# Designing a minibinder for histidyl-tRNA synthetase

This site on histidyl-tRNA synthetase poses a problem of mixed chemistry. An exposed strand, nonpolar patches and charged side chains share one extended surface, and a small protein has to cover the greasy parts without leaving buried polar groups unpaired. The binder here has 63 residues, arranged as three helices, a short strand and connecting loops. Every structure and binding effect described below is predicted by computation, and none has been measured.

Target sequence: MKYRRLTKEQLEELHPEFINFLATQSITADEWDNLKKEKPEVAEEEIDVFSDLIWEGVLSKVEYLENISERHMHLFHLTEKEMKLLSVKIMNPEIDLRTEVGFGWFKRNYQSDFVEYLTASKAYGEDKNVDKFEIIKQGAVITKGELYQWFEQIVEH

Starting binder: MSEEQRREVADFMDDPLYRRWQSSPTAVARRVRLRPATEEDEREFAEVLRRLGLDGSNGFFDR

In silico complex, binder last:
């Protein structure tokens, strides 16, 4: 498979879409129930194909990703032409950005010498959606890009 | 990206997520500074953080 199998929770949320997918292959609900029991390896392959279709649709629409860790914040802008990154490093070892107190400190101190900034860019490889998925696989989440956009306008070029 | 730029990026981004970034032959990176924030910038920042719950208002940090 190209990406990752949907979780049970994700598949349950997409149950109508999955039933419609099975219908395009002339598989009824009763036939699906039987397939799961009699040929579980074939049933898993159907879920894998469906999962990749869902991921392709999601990834084609992703424009911003972000990853917030203890002392780093990575803000991705996945443009049509290239992948851009604005990264934040906290030089104060007492801070954990994942906490209310730690992020409060950042809000008060983001212009200080205790916070450092880096911008980066690189081209996509052969498949944009694979490149986007690799970032998500490492823990980044899909966002609307509000943090990236705010920081980008305040960065000196 | 030059070897010097790769070292600066590696030193800055001491984590595995960024390791793949610096290995790309098309990667470009640099340290940057922020211009001084205006009062409007600060108001907009506070509003962004409020909408995202990063001010603590919607239980973002509580999970």
């Amino acid at each position: 498979m190209k990406y990752r199998r949907l979780t049970k929770e994700q598949l349950e949320e997409l149950h109508p879409e999955f039933i419609n997918f099975l219908a395009t292959q002339s598989i009824t609900a009763d036939e699906w129930d039987n397939l799961k029991k009699e040929k579980p390896e074939v049933a898993e392959e159907e879920i894998d194909v469906f999962s990749d279709l869902i991921w392709e649709g999601v990834l084609s629409k992703v424009e911003y990703l972000e990853n917030i860790s203890e002392r780093h914040m990575h803000l991705f802008h996945l443009t049509e032409k290239e992948m851009k990154l604005l990264s934040v490093k906290i030089m104060n070892p007492e801070i954990d950005l994942r906490t209310e107190v730690g992020f409060g400190w950042f809000k008060r101190n983001y212009q200080s010498d205790f916070v450092e900034y880096l911008t980066a860019s690189k081209a996509y490889g052969e498949d944009k959606n694979v490149d986007k998925f690799e970032i998500i696989k490492q823990g980044a989440v899909i966002t609307k890009g509000e943090l990236y956009q705010w920081f980008e306008q305040i960065v000196e070029h | 990206m030059s070897e010097e730029q790769r070292r600066e990026v590696a030193d800055f981004m001491d984590d595995p997520l960024y390791r793949r970034w610096q290995s790309s032959p098309t990667a470009v990176a640099r340290r940057v500074r922020l211009r001084p924030a205006t009062e409007e910038d600060e108001r907009e920042f506070a509003e962004v953080l409020r909408r995202l719950g990063l001010d603590g208002s919607n239980g973002f940090f509580d999970r």

Each trial makes substitutions in the current lead, meaning the best binder so far, and is compared with it.

## 1. What does Arg33Phe + Pro36Gln + Gly56His do?

The variant scores far below the starting design, which remains the current lead. All three positions lie in binder loops. Arg33 makes a main-chain hydrogen bond with target Glu156, while Pro36 and Gly56 only graze target Gln111 and Glu100, respectively. The variant cannot be placed reliably on the target, so there are no new contacts to show which substitution is responsible.

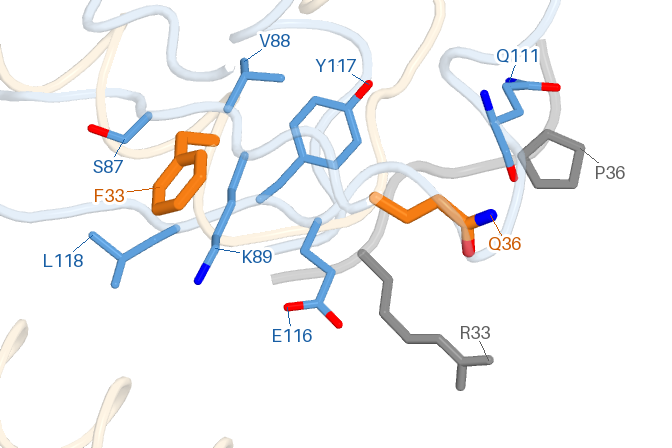
Arg33Phe and Pro36Gln, with the variant laid onto the earlier pose, showing old side chains in gray, new ones in orange and target residues, including Gln111 and Tyr117, in blue. In every panel, a dashed line is a polar contact in that particular model; some don't hold up in repeat predictions, and the text doesn't count them.

## 2. How does Arg30Ser + Ala37Trp + Asp55Lys fare?

It underperforms in silico by a wide margin and is dropped. On the binder's strand, Ser30 keeps the backbone bond to target Thr119, and in a loop Lys55 finds no lasting partner. Trp37 replaces a loop alanine that makes little contact and spreads across target Phe106, Lys107, Tyr110 and Trp150. Binder Glu42 meanwhile leaves target Tyr110 for a salt bridge with Lys107. The bulky indole may disturb an existing fit, though its effect is not isolated.

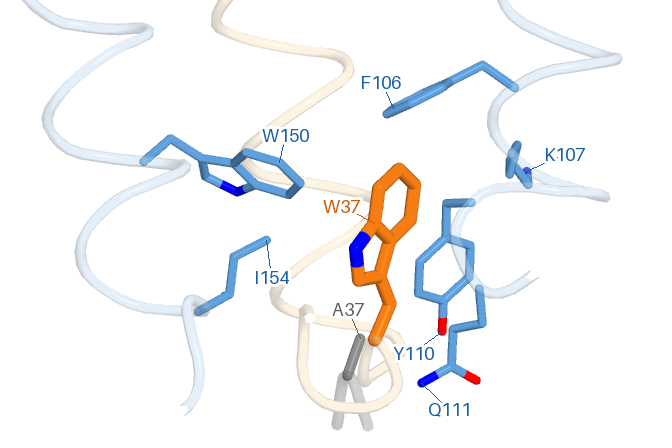
Ala37Trp beside target Phe106, Lys107, Tyr110 and Trp150.

## 3. What is the effect of Glu8Ile?

It is predicted to be neutral and is not kept. Neither glutamate nor isoleucine at this position in the first helix stays in contact with the target, so the added nonpolar surface probably has nothing there to cover.

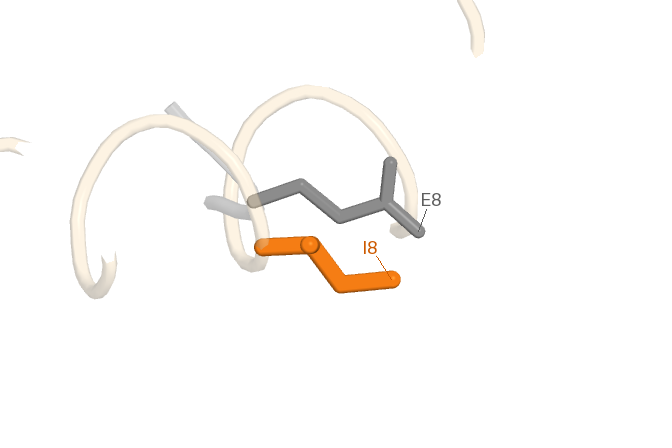
Glu8Ile, with no target residue close enough to be drawn.

## 4. What happens with Arg30Pro?

The modelled interaction gets weaker, and the current lead stands. Binder Arg30 pairs its backbone with target Thr119, whereas Pro30 loses that bond and merely brushes target Tyr117 and Leu118. Neighbouring Ala29 also comes away from target Ala120. Proline has no amide hydrogen to donate and restricts the backbone, which probably makes it a poor fit for this paired strand.

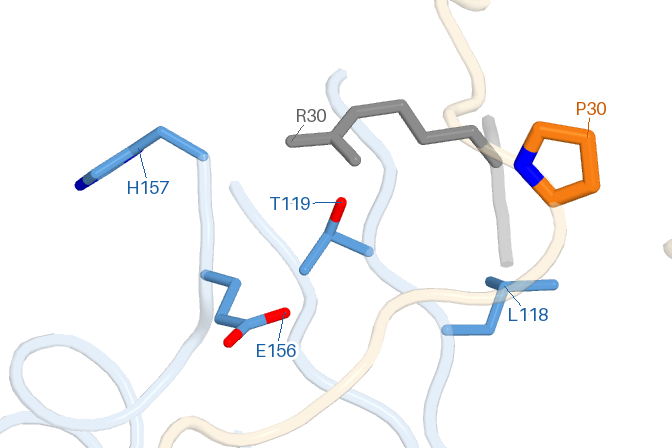
Arg30Pro with target Leu118, Thr119, Glu156 and His157.

## 5. Where does Phe12Tyr + Ala46Thr + Val48Tyr rank?

It scores below the current lead and is set aside. In the first helix, Phe12 lies against target Ser87, Lys89, Glu116, Tyr117 and Leu118, but Tyr12 retains only Leu118 and loses the backbone bonds to target His72 and Lys89. In the third helix, Thr46 stays as peripheral as the alanine, and Tyr48 exchanges target Leu147 for Trp150 while keeping Glu146. A hydroxyl is costly to bury without a partner, so position 12 is a plausible, though unproven, source of the loss.

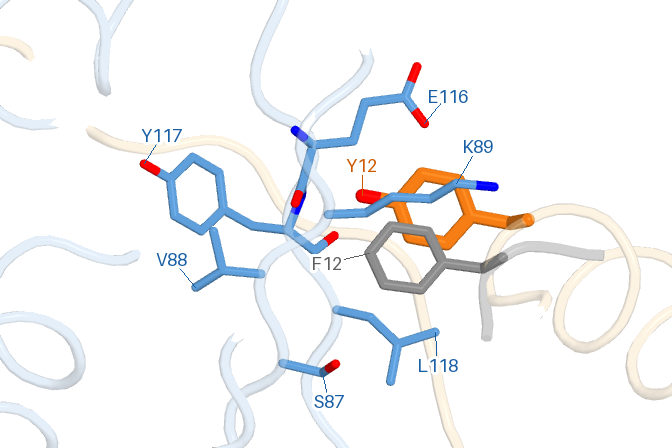
Phe12Tyr with target Ser87, Lys89, Glu116, Tyr117 and Leu118.

## 6. What comes of Arg30Tyr + Glu42Tyr + Leu54Ala?

The combination is predicted to be strongly deleterious and is not retained. Tyr30 preserves the strand bond to target Thr119. In the third helix, Tyr42 rests against target Tyr110 and Gln111 but lacks the glutamate's hydrogen bond to Tyr110. Shortening loop residue Leu54 removes its contact with target Phe103, and binder Arg35 and Asp41 lose hydrogen bonds to target Gln153 and Trp150, respectively. These polar and nonpolar losses may add up.

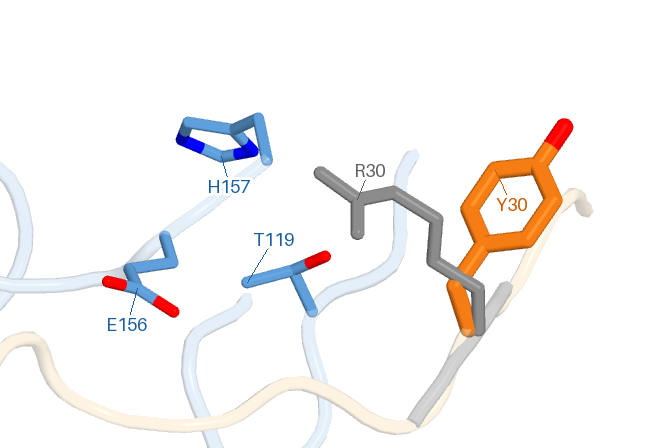
Arg30Tyr near target Thr119, Glu156 and His157.

## 7. How does Asp15Pro compare?

It scores about level with the current lead and is not adopted. Asp15, in the loop between the first two helices, hydrogen-bonds to target His74, while proline makes no persistent contact. Binder Met13 gains contact with target Leu85, and Arg20 gains a backbone bond to target Lys122. Either these compensate, or the His74 bond contributes little.

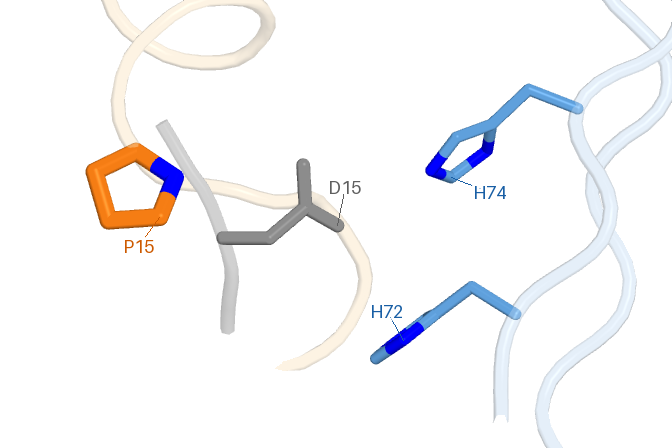
Asp15Pro beside target His72 and His74.

## 8. What does Ala27Tyr do?

It outperforms the starting design in silico and becomes the current lead. Ala27, in the loop before the strand, only skims target Ser121 and Lys122, whereas the larger tyrosine settles against target Ala120. Binder Trp21 gives up its own contact with Ala120, and Leu17 picks up target Ile135. The benefit may come from the ring itself or from this local repacking.

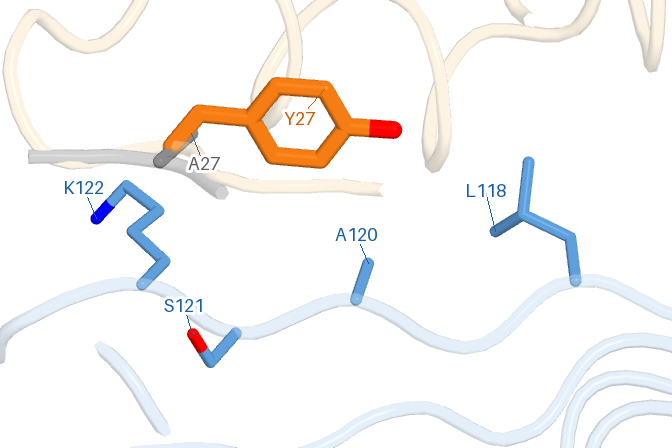
Ala27Tyr with target Leu118, Ala120, Ser121 and Lys122.

## 9. What follows from Asp11Pro + Tyr18Phe + Tyr27Ala?

The modelled interaction gets stronger, and this variant becomes the current lead. Position 27 returns to alanine and its glancing contacts. Pro11, in the first helix, keeps the backbone bond to target Lys89. In the second helix, Tyr18 only grazes target Leu118, but Phe18 sits against both Leu85 and Leu118, suggesting that a ring without a hydroxyl suits these leucines.

Nearby, binder Asp14 gains a hydrogen bond to target His72 and a salt bridge with Lys89, as Phe12 loses its backbone bonds to those residues. No single substitution can be given the credit.

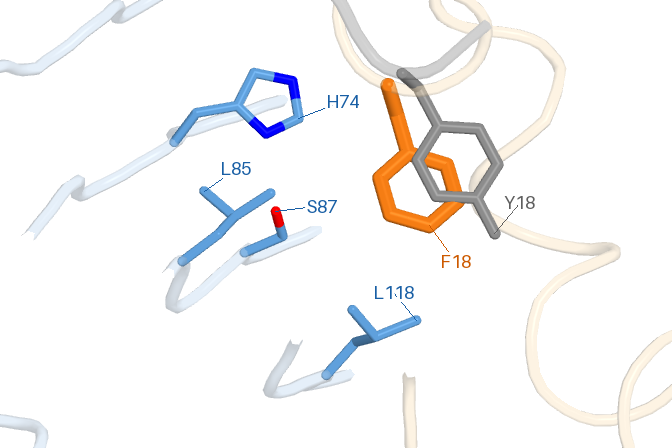
Tyr18Phe among target His74, Leu85, Ser87 and Leu118.

## 10. How does Asp15Ala + Arg20Glu + Arg51Lys perform?

It underperforms the current lead in silico and is discarded. Ala15 loses the loop's contacts with target His72 and His74, while Lys51 in the third helix preserves the salt bridge to target Glu146. In the second helix, reversing the charge at position 20 switches its salt bridge from target Glu134 to Lys122. Binder Phe18 also loses target Leu118, and Trp21 loses target Lys84. An acid near Glu134 may unsettle this helix, but the trial does not separate the substitutions.

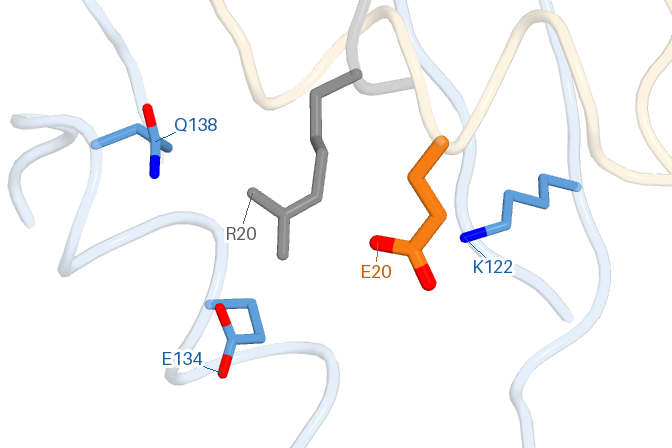
Arg20Glu with target Lys122, Glu134 and Gln138.

## 11. What is the result of Val9Asp + Asp14Ala + Leu54Met?

The variant scores far below the current lead and goes no further. Asp9 puts a charge in the first helix where valine lightly touches target Leu118, and it finds no partner. Ala14 cannot make the loop aspartate's bonds to target His72 and Lys89, and binder Pro11 loses its bond to Lys89 too. Met54 keeps target Phe103 and adds Leu147, so the damage more likely arises around the first helix.

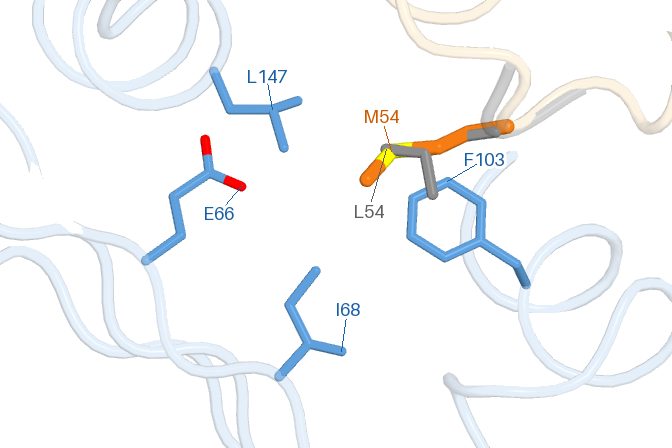
Leu54Met with target Glu66, Ile68, Phe103 and Leu147.

## 12. What happens with Gln22Met + Arg35Lys + Phe45Leu?

Together they are predicted to be neutral, leaving the current lead in place. Position 22, in the second helix, has no regular partner in either form. In the loop after the strand, Lys35 keeps the main-chain bond to target Ile154 and still reaches Gln153. Leu45, in the third helix, holds target Tyr110 and Trp150 but loses Lys107 and Phe151, the latter now contacted by binder Leu34. Conserving charge at 35 and nonpolar character at 45 appears sufficient here.

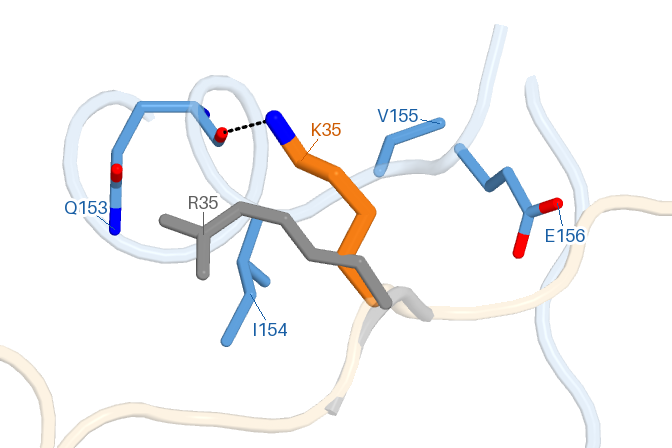
Arg35Lys alongside target Gln153, Ile154, Val155 and Glu156.

## 13. Where does Arg33Lys rank?

It performs about the same in silico, so arginine stays. Lysine at this loop position maintains the main-chain bond with target Glu156 but drops the salt bridge to it, and binder Arg35 loses its backbone bond to target Gln111. Neither lost contact seems to carry much weight.

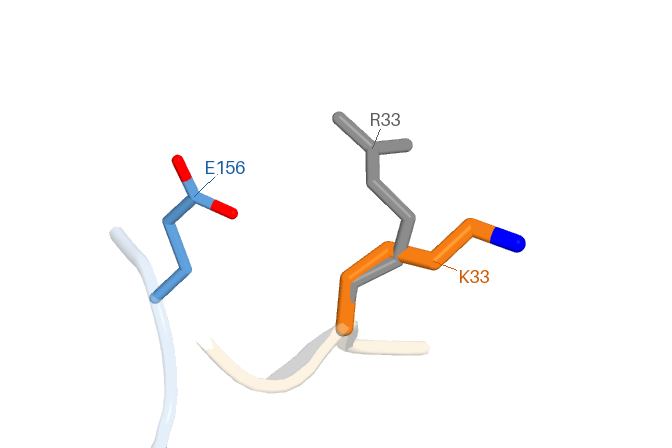
Arg33Lys next to target Glu156.

## 14. How does Phe12Thr + Ala29Lys + Arg30Thr fare?

The modelled interaction gets much weaker, and the current lead is unchanged. Small, polar Thr12 loses the whole patch that phenylalanine covers, from target Ser87 to Lys89 and Glu116 to Leu118. On the strand, Lys29 gives up alanine's close fit against target Leu118 and Ala120, although Thr30 still pairs with target Thr119. Binder Pro11, Asp14 and Arg20 lose polar contacts as well. Lost packing at 12 and 29 is a likely cause, in unknown proportions.

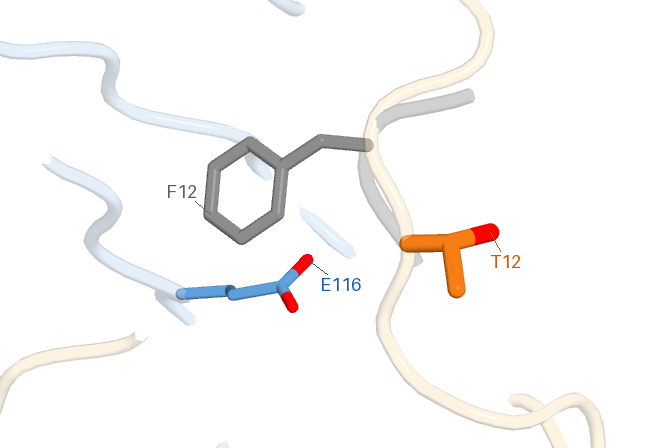
Phe12Thr near target Glu116, with the old binder laid onto the new pose.

## 15. What is the effect of Arg31His?

The variant scores on a par with the current lead and is not carried forward. Arg31, on the strand, forms a salt bridge with target Glu116. The shorter, mostly uncharged histidine makes only faint contact with target Glu116, Tyr117 and Leu118. Ion pairs compete with water, which may explain why this one is dispensable.

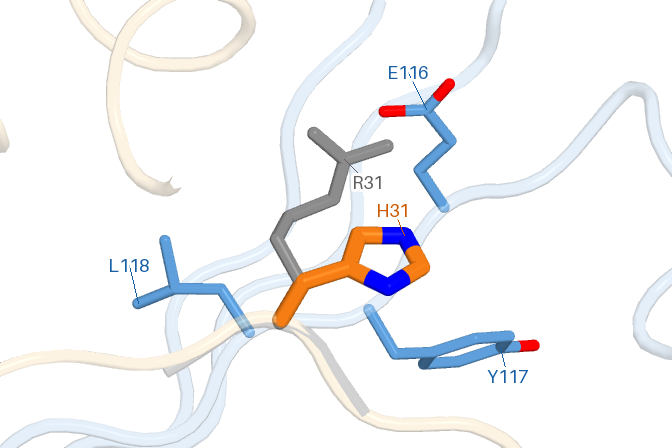
Arg31His with target Glu116, Tyr117 and Leu118.

## 16. What does Arg20Gln do?

The modelled interaction is essentially unchanged, and the current lead stays. Arg20 forms a salt bridge with target Glu134 and lies against Gln138, whereas glutamine just brushes target Lys122 and Gln138. This suggests that losing the bridge is not enough to explain trial 10, where the negative charge or the accompanying substitutions are likelier causes.

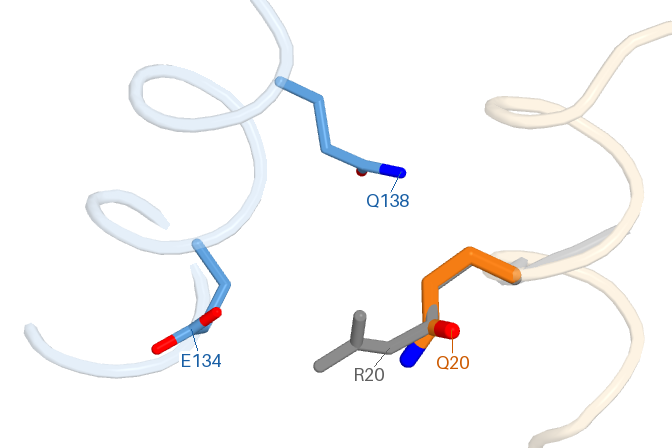
Arg20Gln near target Glu134 and Gln138.

## Which design stands highest overall?

The variant from trial 9 does, scoring far above the start with a confidently predicted interface. It carries Asp11Pro + Tyr18Phe, the earlier Ala27Tyr having been reversed.

Final binder: MSEEQRREVAPFMDDPLFRRWQSSPTAVARRVRLRPATEEDEREFAEVLRRLGLDGSNGFFDR

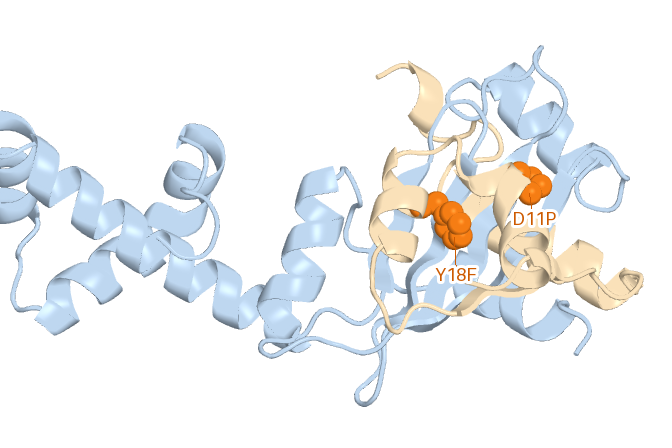
The whole final complex, with the target pale blue, the binder pale orange and the side chains of Asp11Pro and Tyr18Phe as orange spheres.

## What does this target want from a binder?

The predictions favor a central binder strand whose positions 28, 30 and 32 pair with the backbone of target Ser121, Thr119 and Tyr117, continued by main-chain bonds from 33 and 35. Every variant replacing Arg30 scores lower, though only proline is tested alone, so arginine is the cautious choice.

On one side, the favored binder has phenylalanines at 12 and 18 and a small alanine at 29 around target Leu118, together with Pro11 and an Asp14 that reaches target His72 and Lys89. Binder Leu17 and Trp21 make broad contacts here but are untested. On the other side, nonpolar binder residues at 34, 45, 48, 49 and 54 cover target Phe103, Tyr110, Leu147 and Trp150, with Glu42 hydrogen-bonding to Tyr110. Leucine appears tolerated at 45, and the salt bridges from binder positions 20, 31 and 33 each seem optional.

The predictions argue against proline at 30. With less certainty, because the evidence comes from combined substitutions, they also disfavor polar replacements for Phe12, charges at 9 and 29, an acid at 20, a bulky ring at 37 or 42, and trimming 14 or 54 to alanine.